Biochemist: The target is Immunity protein 10, from Burkholderiales.

Target sequence: MPVGFVANAVSAAEDDDGLLIVTLGAPSIEDEDYYLMLQHLDEYDAQDIALGMDQPYIEYCGQGWSWYGHIVSFTLHRDRVDVQMDGHAAQEMDNDGRIEVRFDLAEPQFQALRAALQRTFAGRAYFHEAV

Starting minibinder sequence: GESIITYPVAVEGFDKEELSKLPLTKEIVVEIAQKSPETNPEARPIPKSILKRPINATFDPKTGELIIRVEN

Predicted complex (target, then binder):
């Protein structure tokens, strides 16, 4: 499990149902893709709440490294995101639960990412901006 | 096309009749996937991006996995 990577494809898109998906990726023709993907809804239903799905979904470089929540801190910098996962997720990741995704975004693309992350983590004390 | 995704699960405590349905209901799929990590450390949740799509899910008792077929 890599601790971090350099993203060259960053997207934030919302579908008709209000599902916001943010992806920071490094697609490769020859190797498996590295990526960080987040999913968020502004409103959650009763099943979501009962089953702990009423929080951001995070997936890092594969289906086997995914959770609803388990995020201790998520920090947006101008040139990267730094993520710390909790002890449960960290044990599964075998890398102390740390994720660093670097990027080199023009200002409009950065502001779009920032707005999407602010929305994804709205009301969550663990979200920080160091910009 | 069709994508096939498998999820390791734990089905202890679920009704055998419900698990035999072809396909499983989405409500059962979500419950299995989200409760499985309590007893199976390899289990992972299913993202909303998959659950909101038309899916055909079955449980394979031989492997102990959910098999999710999603139309592309």
């Amino acid at each position: 499990m890599p601790v971090g990577f350099v993203a060259n494809a960053v997207s934030a898109a919302e579908d008709d149902d209000g599902l916001l998906i943010v992806t920071l990726g490094a697609p490769s023709i020859e190797d498996e893709d590295y990526y960080l993907m987040l999913q968020h809804l502004d409103e959650y239903d009763a099943q979501d709440i009962a089953l702990g799905m009423d929080q951001p979904y995070i997936e890092y470089c594969g289906q086997g490294w995914s959770w609803y929540g388990h995020i201790v801190s998520f920090t947006l910098h101008r040139d990267r995101v730094d993520v710390q996962m909790d002890g449960h997720a960290a044990q599964e990741m075998d890398n102390d639960g740390r994720i660093e995704v670097r990027f080199d975004l023009a200002e409009p693309q950065f502001q779009a990412l920032r707005a999407a992350l602010q929305r994804t983590f709205a009301g969550r004390a663990y979200f920080h901006e160091a910009v | 096309g069709e994508s096939i995704i498998t999820y390791p699960v734990a089905v202890e405590g679920f009704d055998k009749e419900e698990l035999s349905k072809l396909p499983l209901t989405k409500e059962i799929v979500v419950e299995i996937a989200q409760k499985s990590p309590e007893t199976n450390p390899e289990a992972r949740p299913i993202p909303k991006s998959i659950l909101k799509r038309p899916i055909n899910a079955t449980f394979d008792p031989k492997t102990g996995e959910l098999i999710i077929r999603v139309e592309n």

Structural biologist: All the structures and binding outcomes here are computational predictions, and none has been measured.

Biochemist: What does K48R do in the binder?

Structural biologist: Predicted affinity is about the same, so the starting design remains the current lead. Lys48, in the binder's third helix, forms a salt bridge with target Asp48 and backbone hydrogen bonds with target Gln39 and Tyr68. Arginine keeps these and still lies against target Leu19 and Leu41. It trades packing against target Met53 and Tyr68 for contact with Tyr44 and a hydrogen bond to the Met53 backbone. Some contacts elsewhere disappear, so gains and losses may cancel.

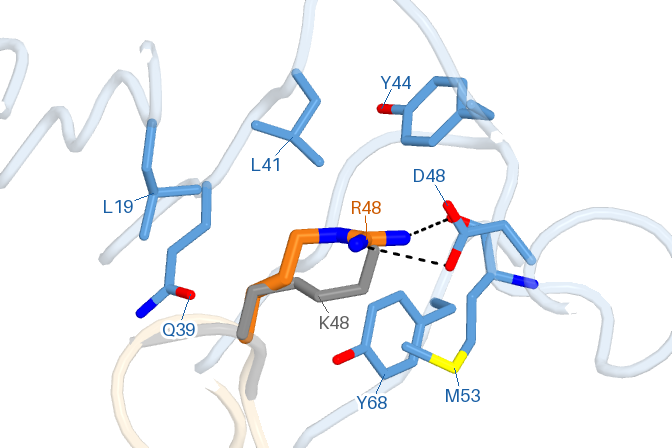
K48R is shown with the old side chain in gray, the new one in orange, and target residues including Tyr44, Asp48 and Met53 in blue. Throughout, dashed lines are the polar contacts of just the one model drawn; the text goes by what most predictions agree on, which may be fewer bonds.

Biochemist: What about E31P?

Structural biologist: Predicted affinity falls sharply. Glu31, in the binder's second helix, only grazes target Gln47 and Leu51, yet the mutant has no reliable placement on the target. Proline lacks the amide hydrogen needed for helical hydrogen bonding, so it probably distorts a helix that carries other contacts.

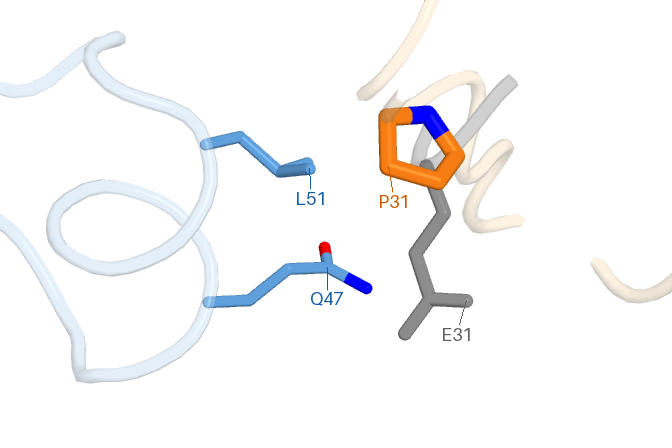
E31P is shown with target Gln47 and Leu51.

Biochemist: And reversing a charge with E27K?

Structural biologist: That mutant is a far poorer predicted binder. Glu27, also in the binder's second helix, makes a backbone hydrogen bond to target Gln47, and with lysine no convincing complex emerges. Lysine could offer the same backbone bond, so this contact doesn't explain the loss.

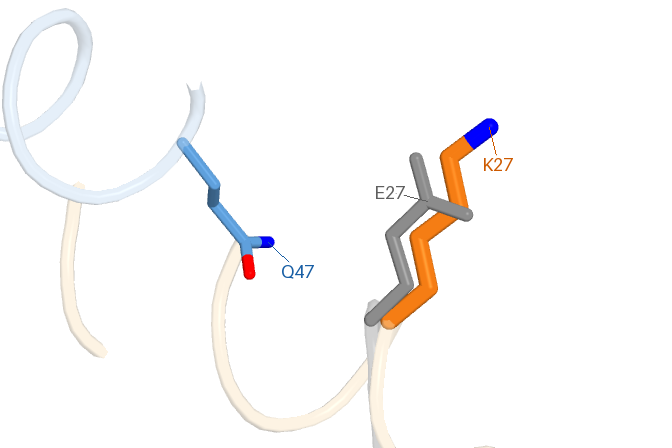
E27K is overlaid on the earlier design's pose, beside target Gln47.

Biochemist: How does L51H fare?

Structural biologist: Predicted affinity is much lower. The binder's Leu51, in the third helix, has only marginal contact with target Met53, and histidine leaves the binding arrangement uncertain. A more polar ring may disturb the binder's own hydrophobic packing, though that is an inference.

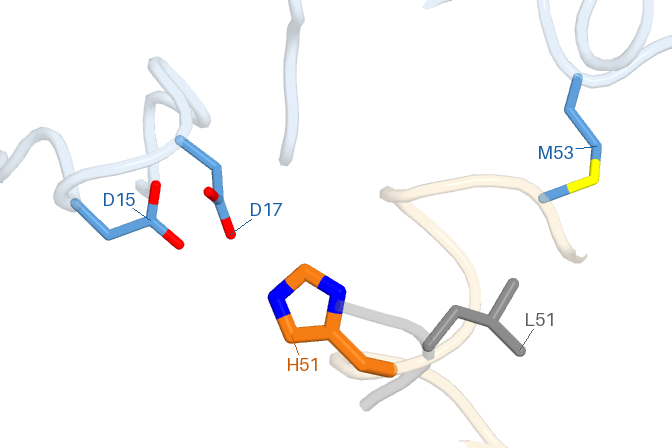
L51H is shown with target Asp15, Asp17 and Met53.

Biochemist: What happens with P37I?

Structural biologist: Predicted affinity rises, and this mutant becomes the current lead. Neither proline nor isoleucine at this second-helix position touches the target consistently. Elsewhere, binder Lys52 gains packing against target Asp15, while binder Thr6 and Tyr7 lose contact with target Gln63, and binder Gln34 with target Tyr68. Those shifts don't readily explain the gain. Removing proline may let the helix adopt a more favorable shape.

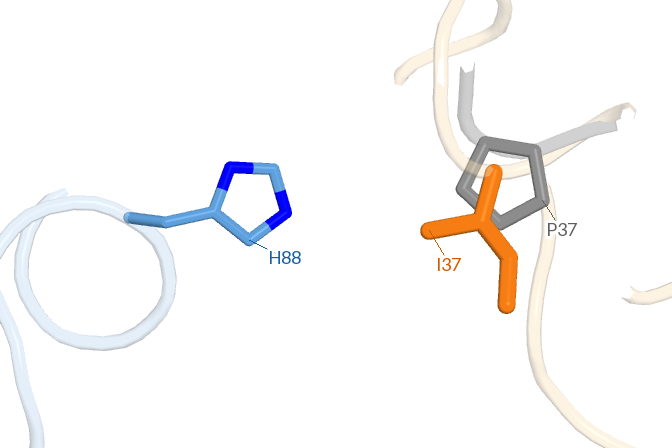
P37I is shown with target His88.

Biochemist: With Ile37 carried forward, what does E27F+P47R do?

Structural biologist: Predicted affinity falls steeply. In the current lead, Glu27 has its backbone bond to target Gln47, and Pro47, in the loop before the third helix, rests against target Tyr57. The mutant cannot be placed with confidence. Losing proline's rigid ring could unsettle the loop, but either substitution might be responsible.

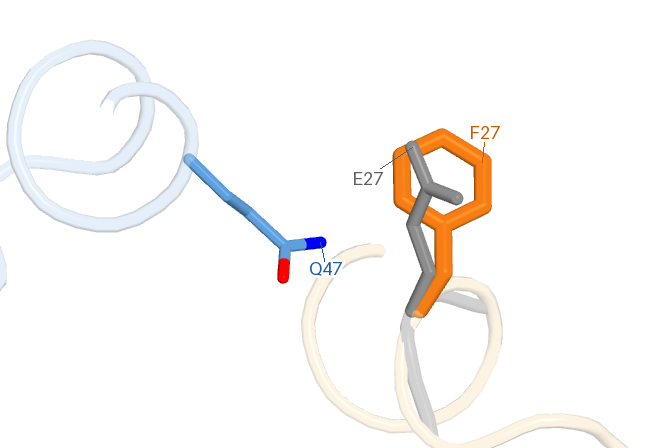
E27F is superimposed on the earlier design's pose, with target Gln47.

Biochemist: And E31Y+P47F?

Structural biologist: This is a much poorer predicted binder. Aromatic side chains replace both binder Glu31, at the fringe of target Gln47 and Leu51, and the proline against target Tyr57. No dependable bound structure results. Phenylalanine can pack against tyrosine in principle, but its bulk may not suit this loop. Its effect can't be separated from that of E31Y.

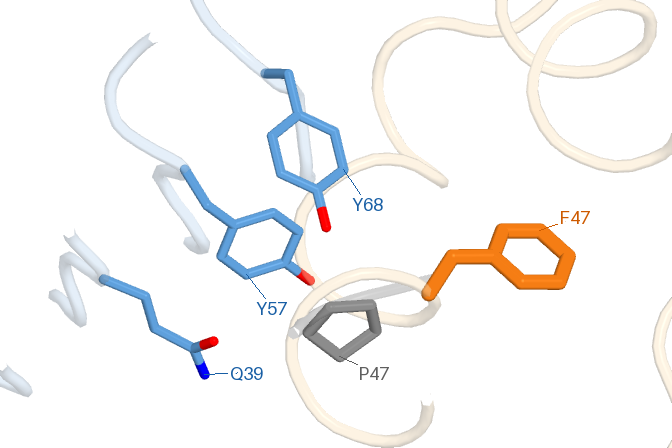
P47F is laid onto the earlier design's pose, with target Gln39, Tyr57 and Tyr68.

Biochemist: What about P47L alone?

Structural biologist: Predicted affinity is far lower, and here the loss belongs to position 47. Where proline sits against target Tyr57, leucine gives no trustworthy complex. Hydrophobicity alone therefore seems insufficient. Proline's compact shape or its restraint on the backbone probably matters, which would also fit the mutants carrying arginine and phenylalanine here.

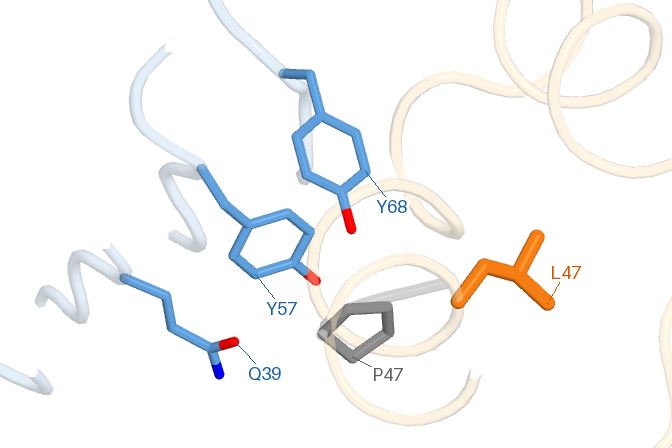
P47L is overlaid on the earlier design's pose, near target Gln39, Tyr57 and Tyr68.

Biochemist: How does L22A+K48R compare?

Structural biologist: It is a better predicted binder, and both substitutions join Ile37 in the current lead. Binder position 22 is in a loop and has no persistent target contact as leucine or alanine. Arg48 retains lysine's contacts with the target: the Asp48 salt bridge, the backbone bonds to Gln39 and Tyr68, and packing against Leu19, Leu41 and Tyr68. It adds packing against Tyr44 and a hydrogen bond to the Met53 backbone, plausibly because its broad guanidinium group offers more surface and more donors. Still, K48R alone makes little difference in the starting design, and L22A is never tried alone, so the credit goes to the pair.

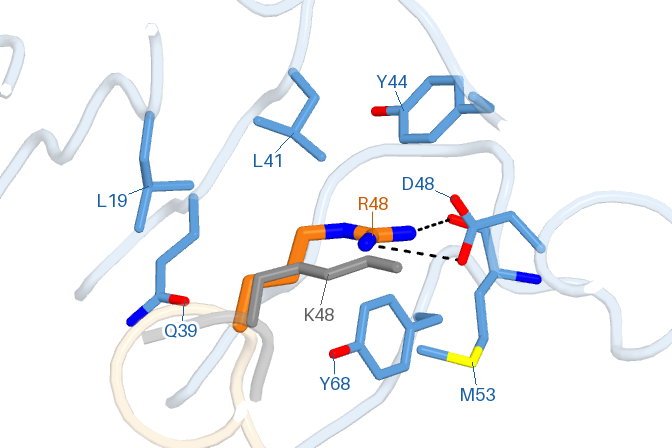
K48R is shown among target Leu19, Leu41, Tyr44, Asp48, Met53 and Tyr68.

Biochemist: What comes of R48V+S49H?

Structural biologist: Predicted affinity falls a long way. The mutant replaces binder Arg48 and its helix neighbor Ser49, which hydrogen bonds to target Gln39 through both backbone and side chain, and its position on the target is unresolved. Valine cannot form the salt bridge to target Asp48, and histidine may be too large for serine's place. Either could contribute.

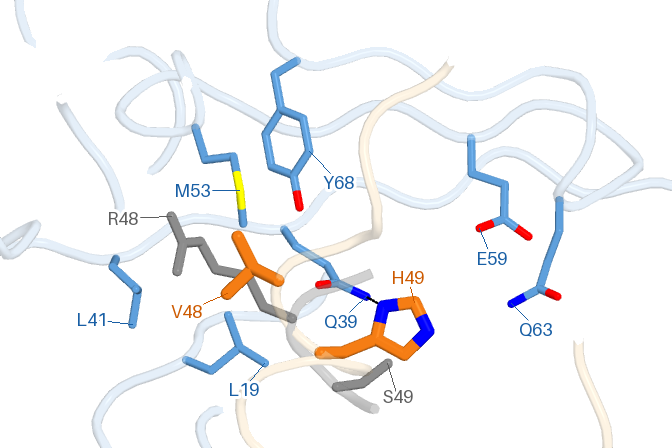
R48V+S49H is shown with target residues including Leu19, Gln39, Leu41 and Tyr68.

Biochemist: And R44V+I46F, in the binder's loop?

Structural biologist: The result is a far poorer predicted binder. In the current lead, Arg44 only brushes target Gly64 and Ser66, while Ile46 makes a backbone hydrogen bond to target Tyr68. There is no reliable complex from which to read the new contacts. The pair may reshape the loop and misalign that bond, but neither substitution can be singled out.

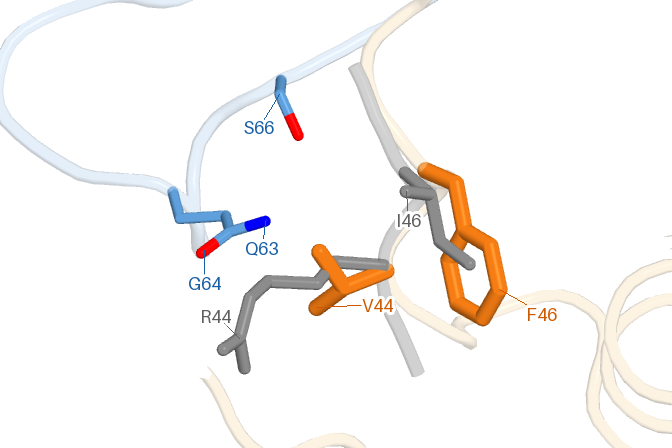
R44V+I46F is shown with target Gln63, Gly64 and Ser66.

Biochemist: What does E27M+K52E give?

Structural biologist: Predicted affinity is essentially unchanged, and the current lead stays. Binder Met27 preserves the backbone bond to target Gln47. In the third helix, binder Lys52 forms a salt bridge with target Asp15 and leans on Leu19. Glu52 packs against target Leu19 and Asp17, but puts negative charge near both Asp15 and Asp17. That looks unfavorable, so either the salt bridge contributes little or methionine compensates.

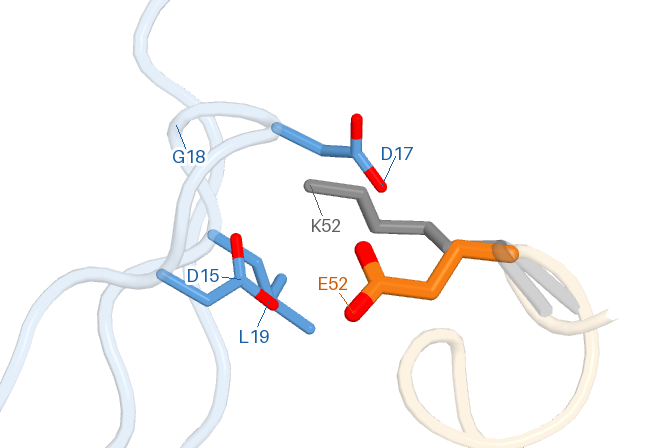
K52E is shown with target Asp15, Asp17, Gly18 and Leu19.

Biochemist: How about E31T?

Structural biologist: Predicted affinity holds about level, so the current lead keeps Glu31. Threonine replaces glutamate's glancing contacts with a hydrogen bond to target Gln47, while binder Lys35 loses its packing against target Leu51. These may offset each other. The tolerance for threonine also suggests that the trouble with E31P lies in proline itself.

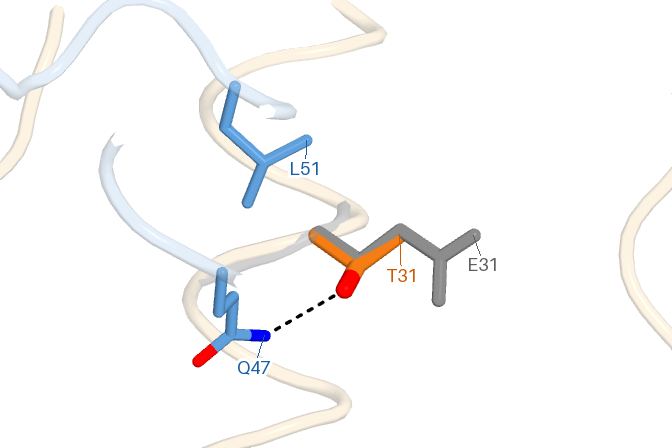
E31T is shown beside target Gln47 and Leu51.

Biochemist: What is the effect of K35F+K52W?

Structural biologist: Predicted affinity is much lower. Binder Lys35, in the second helix, lies against target Leu51, and binder Lys52 meets target Asp15 and Leu19. With both made aromatic, no credible binding arrangement appears. Since the mutant with Glu52 tolerates losing the salt bridge, bulk at either site or the loss of Lys35 seems a likelier cause.

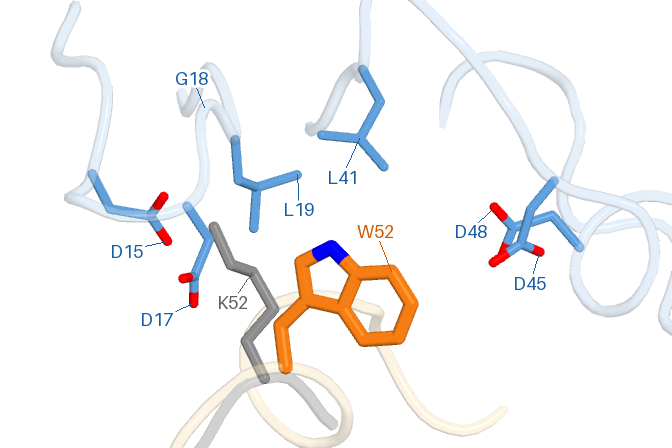
K52W is shown with target residues including Asp15, Asp17, Leu19 and Asp48.

Biochemist: And R48N?

Structural biologist: Predicted affinity falls heavily. Binder Arg48 packs among target Leu19, Leu41, Tyr44 and Tyr68 and pairs with Asp48, whereas the asparagine mutant has no well-defined placement. A short, neutral, polar side chain probably supplies neither the packing nor the charge that suits this site.

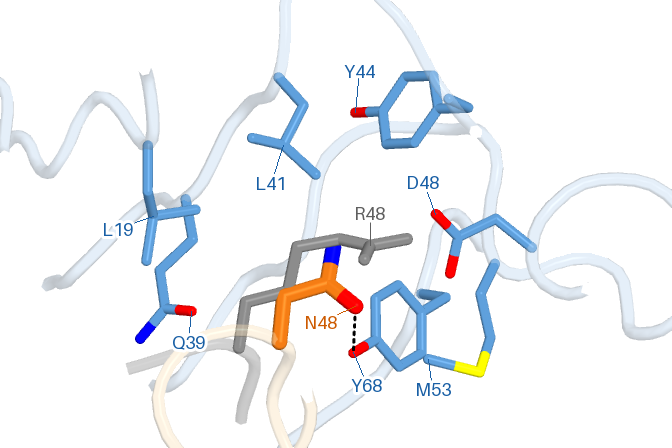
R48N is shown among target Leu19, Leu41, Tyr44, Asp48 and Tyr68.

Biochemist: What does I46K do?

Structural biologist: It makes a far poorer predicted binder. Binder Ile46 bonds to target Tyr68 through its backbone, and with lysine the complex becomes uncertain. That bond alone doesn't explain a side-chain preference. Isoleucine's branched, nonpolar shape may brace the loop, which would also fit the loss in the mutant carrying Phe46.

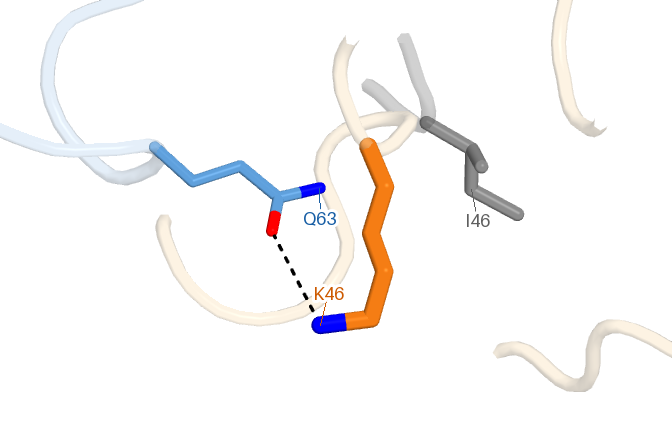
I46K is shown with target Gln63.

Biochemist: How does R44I+R48E fare?

Structural biologist: Predicted affinity is far lower. Binder Arg44 has only a light touch on target Gly64 and Ser66, while Arg48 is extensively engaged, and without them no convincing bound structure forms. Glutamate would be expected to repel target Asp48, although a contribution from R44I can't be excluded.

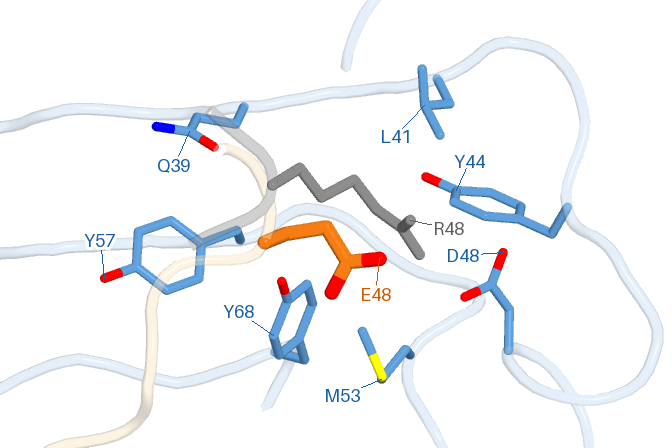
R48E is laid onto the earlier design's pose, with target residues including Tyr44, Asp48 and Tyr68.

Biochemist: What about E31D+R48I?

Structural biologist: Predicted affinity falls sharply. Binder Ile48 still packs against target Leu19, Leu41 and Tyr68 and keeps the backbone bonds to Gln39 and Tyr68, but loses the Asp48 salt bridge, the Tyr44 contact and the bond to Met53. Binder Asp31 makes no lasting contact, and its helix loosens: Glu27 loses its bond to target Gln47, Val30 its packing against target Met53, and Gln34 its bond to target Leu51. New salt bridges from binder Lys52 to target Asp45 and Asp48, and packing of binder Leu51 against target Met53, apparently don't compensate. Hydrophobic contact at position 48 may be insufficient, but E31D could share the blame.

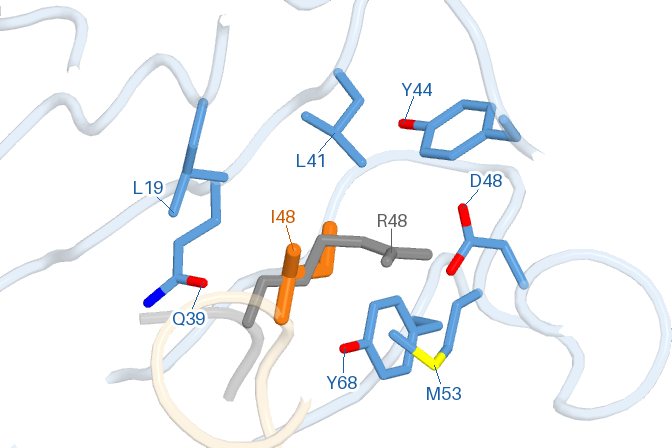
R48I is shown with target Leu19, Gln39, Leu41, Asp48 and Tyr68.

Biochemist: Which design is best overall?

Structural biologist: The one carrying L22A+P37I+K48R. Its predicted affinity is far higher than the starting design's, and its interface is modelled with confidence.

Final sequence: GESIITYPVAVEGFDKEELSKAPLTKEIVVEIAQKSIETNPEARPIPRSILKRPINATFDPKTGELIIRVEN

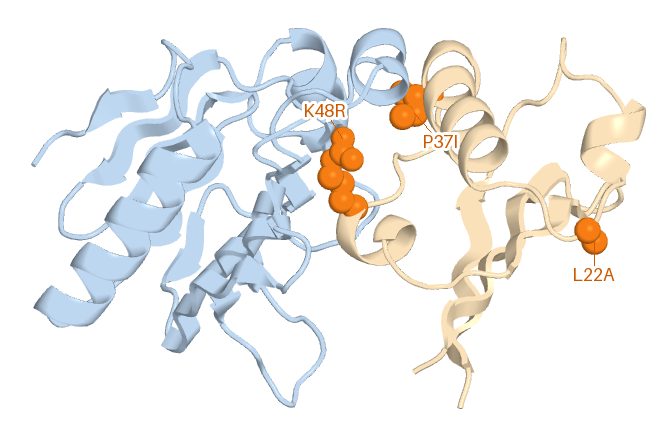
The final complex is shown with the target in pale blue, the binder in pale orange, and the side chains changed by L22A+P37I+K48R as orange spheres.

Biochemist: So what does this target want from a binder?

Structural biologist: The predictions favor a long, positively charged side chain at binder position 48, packing against target Leu19, Leu41 and Tyr68 while pairing with Asp48. Lysine and arginine both serve, and the best design combines arginine with Ala22 and Ile37, neither of which steadily touches the target.

Around that anchor, they favor keeping binder Pro45 against target Tyr57, Ser66, Trp67 and Tyr68, nonpolar Ile46 with its backbone bond to target Tyr68, rigid Pro47 against target Tyr57, and small, polar Ser49 bonded to target Gln39. The binder's second helix covers target Gln47, Leu51 and Met53, using the Glu27 backbone, nonpolar Val30, hydrogen-bonding Gln34 and the long side chain of Lys35.

There is some freedom at the edges, where E31T and E27M+K52E leave predicted affinity about the same. The predictions argue against short or acidic residues at binder position 48, replacing Pro47, proline at 31, lysine at 27 or 46, histidine at 51, and bulky aromatics at 35 and 52 together.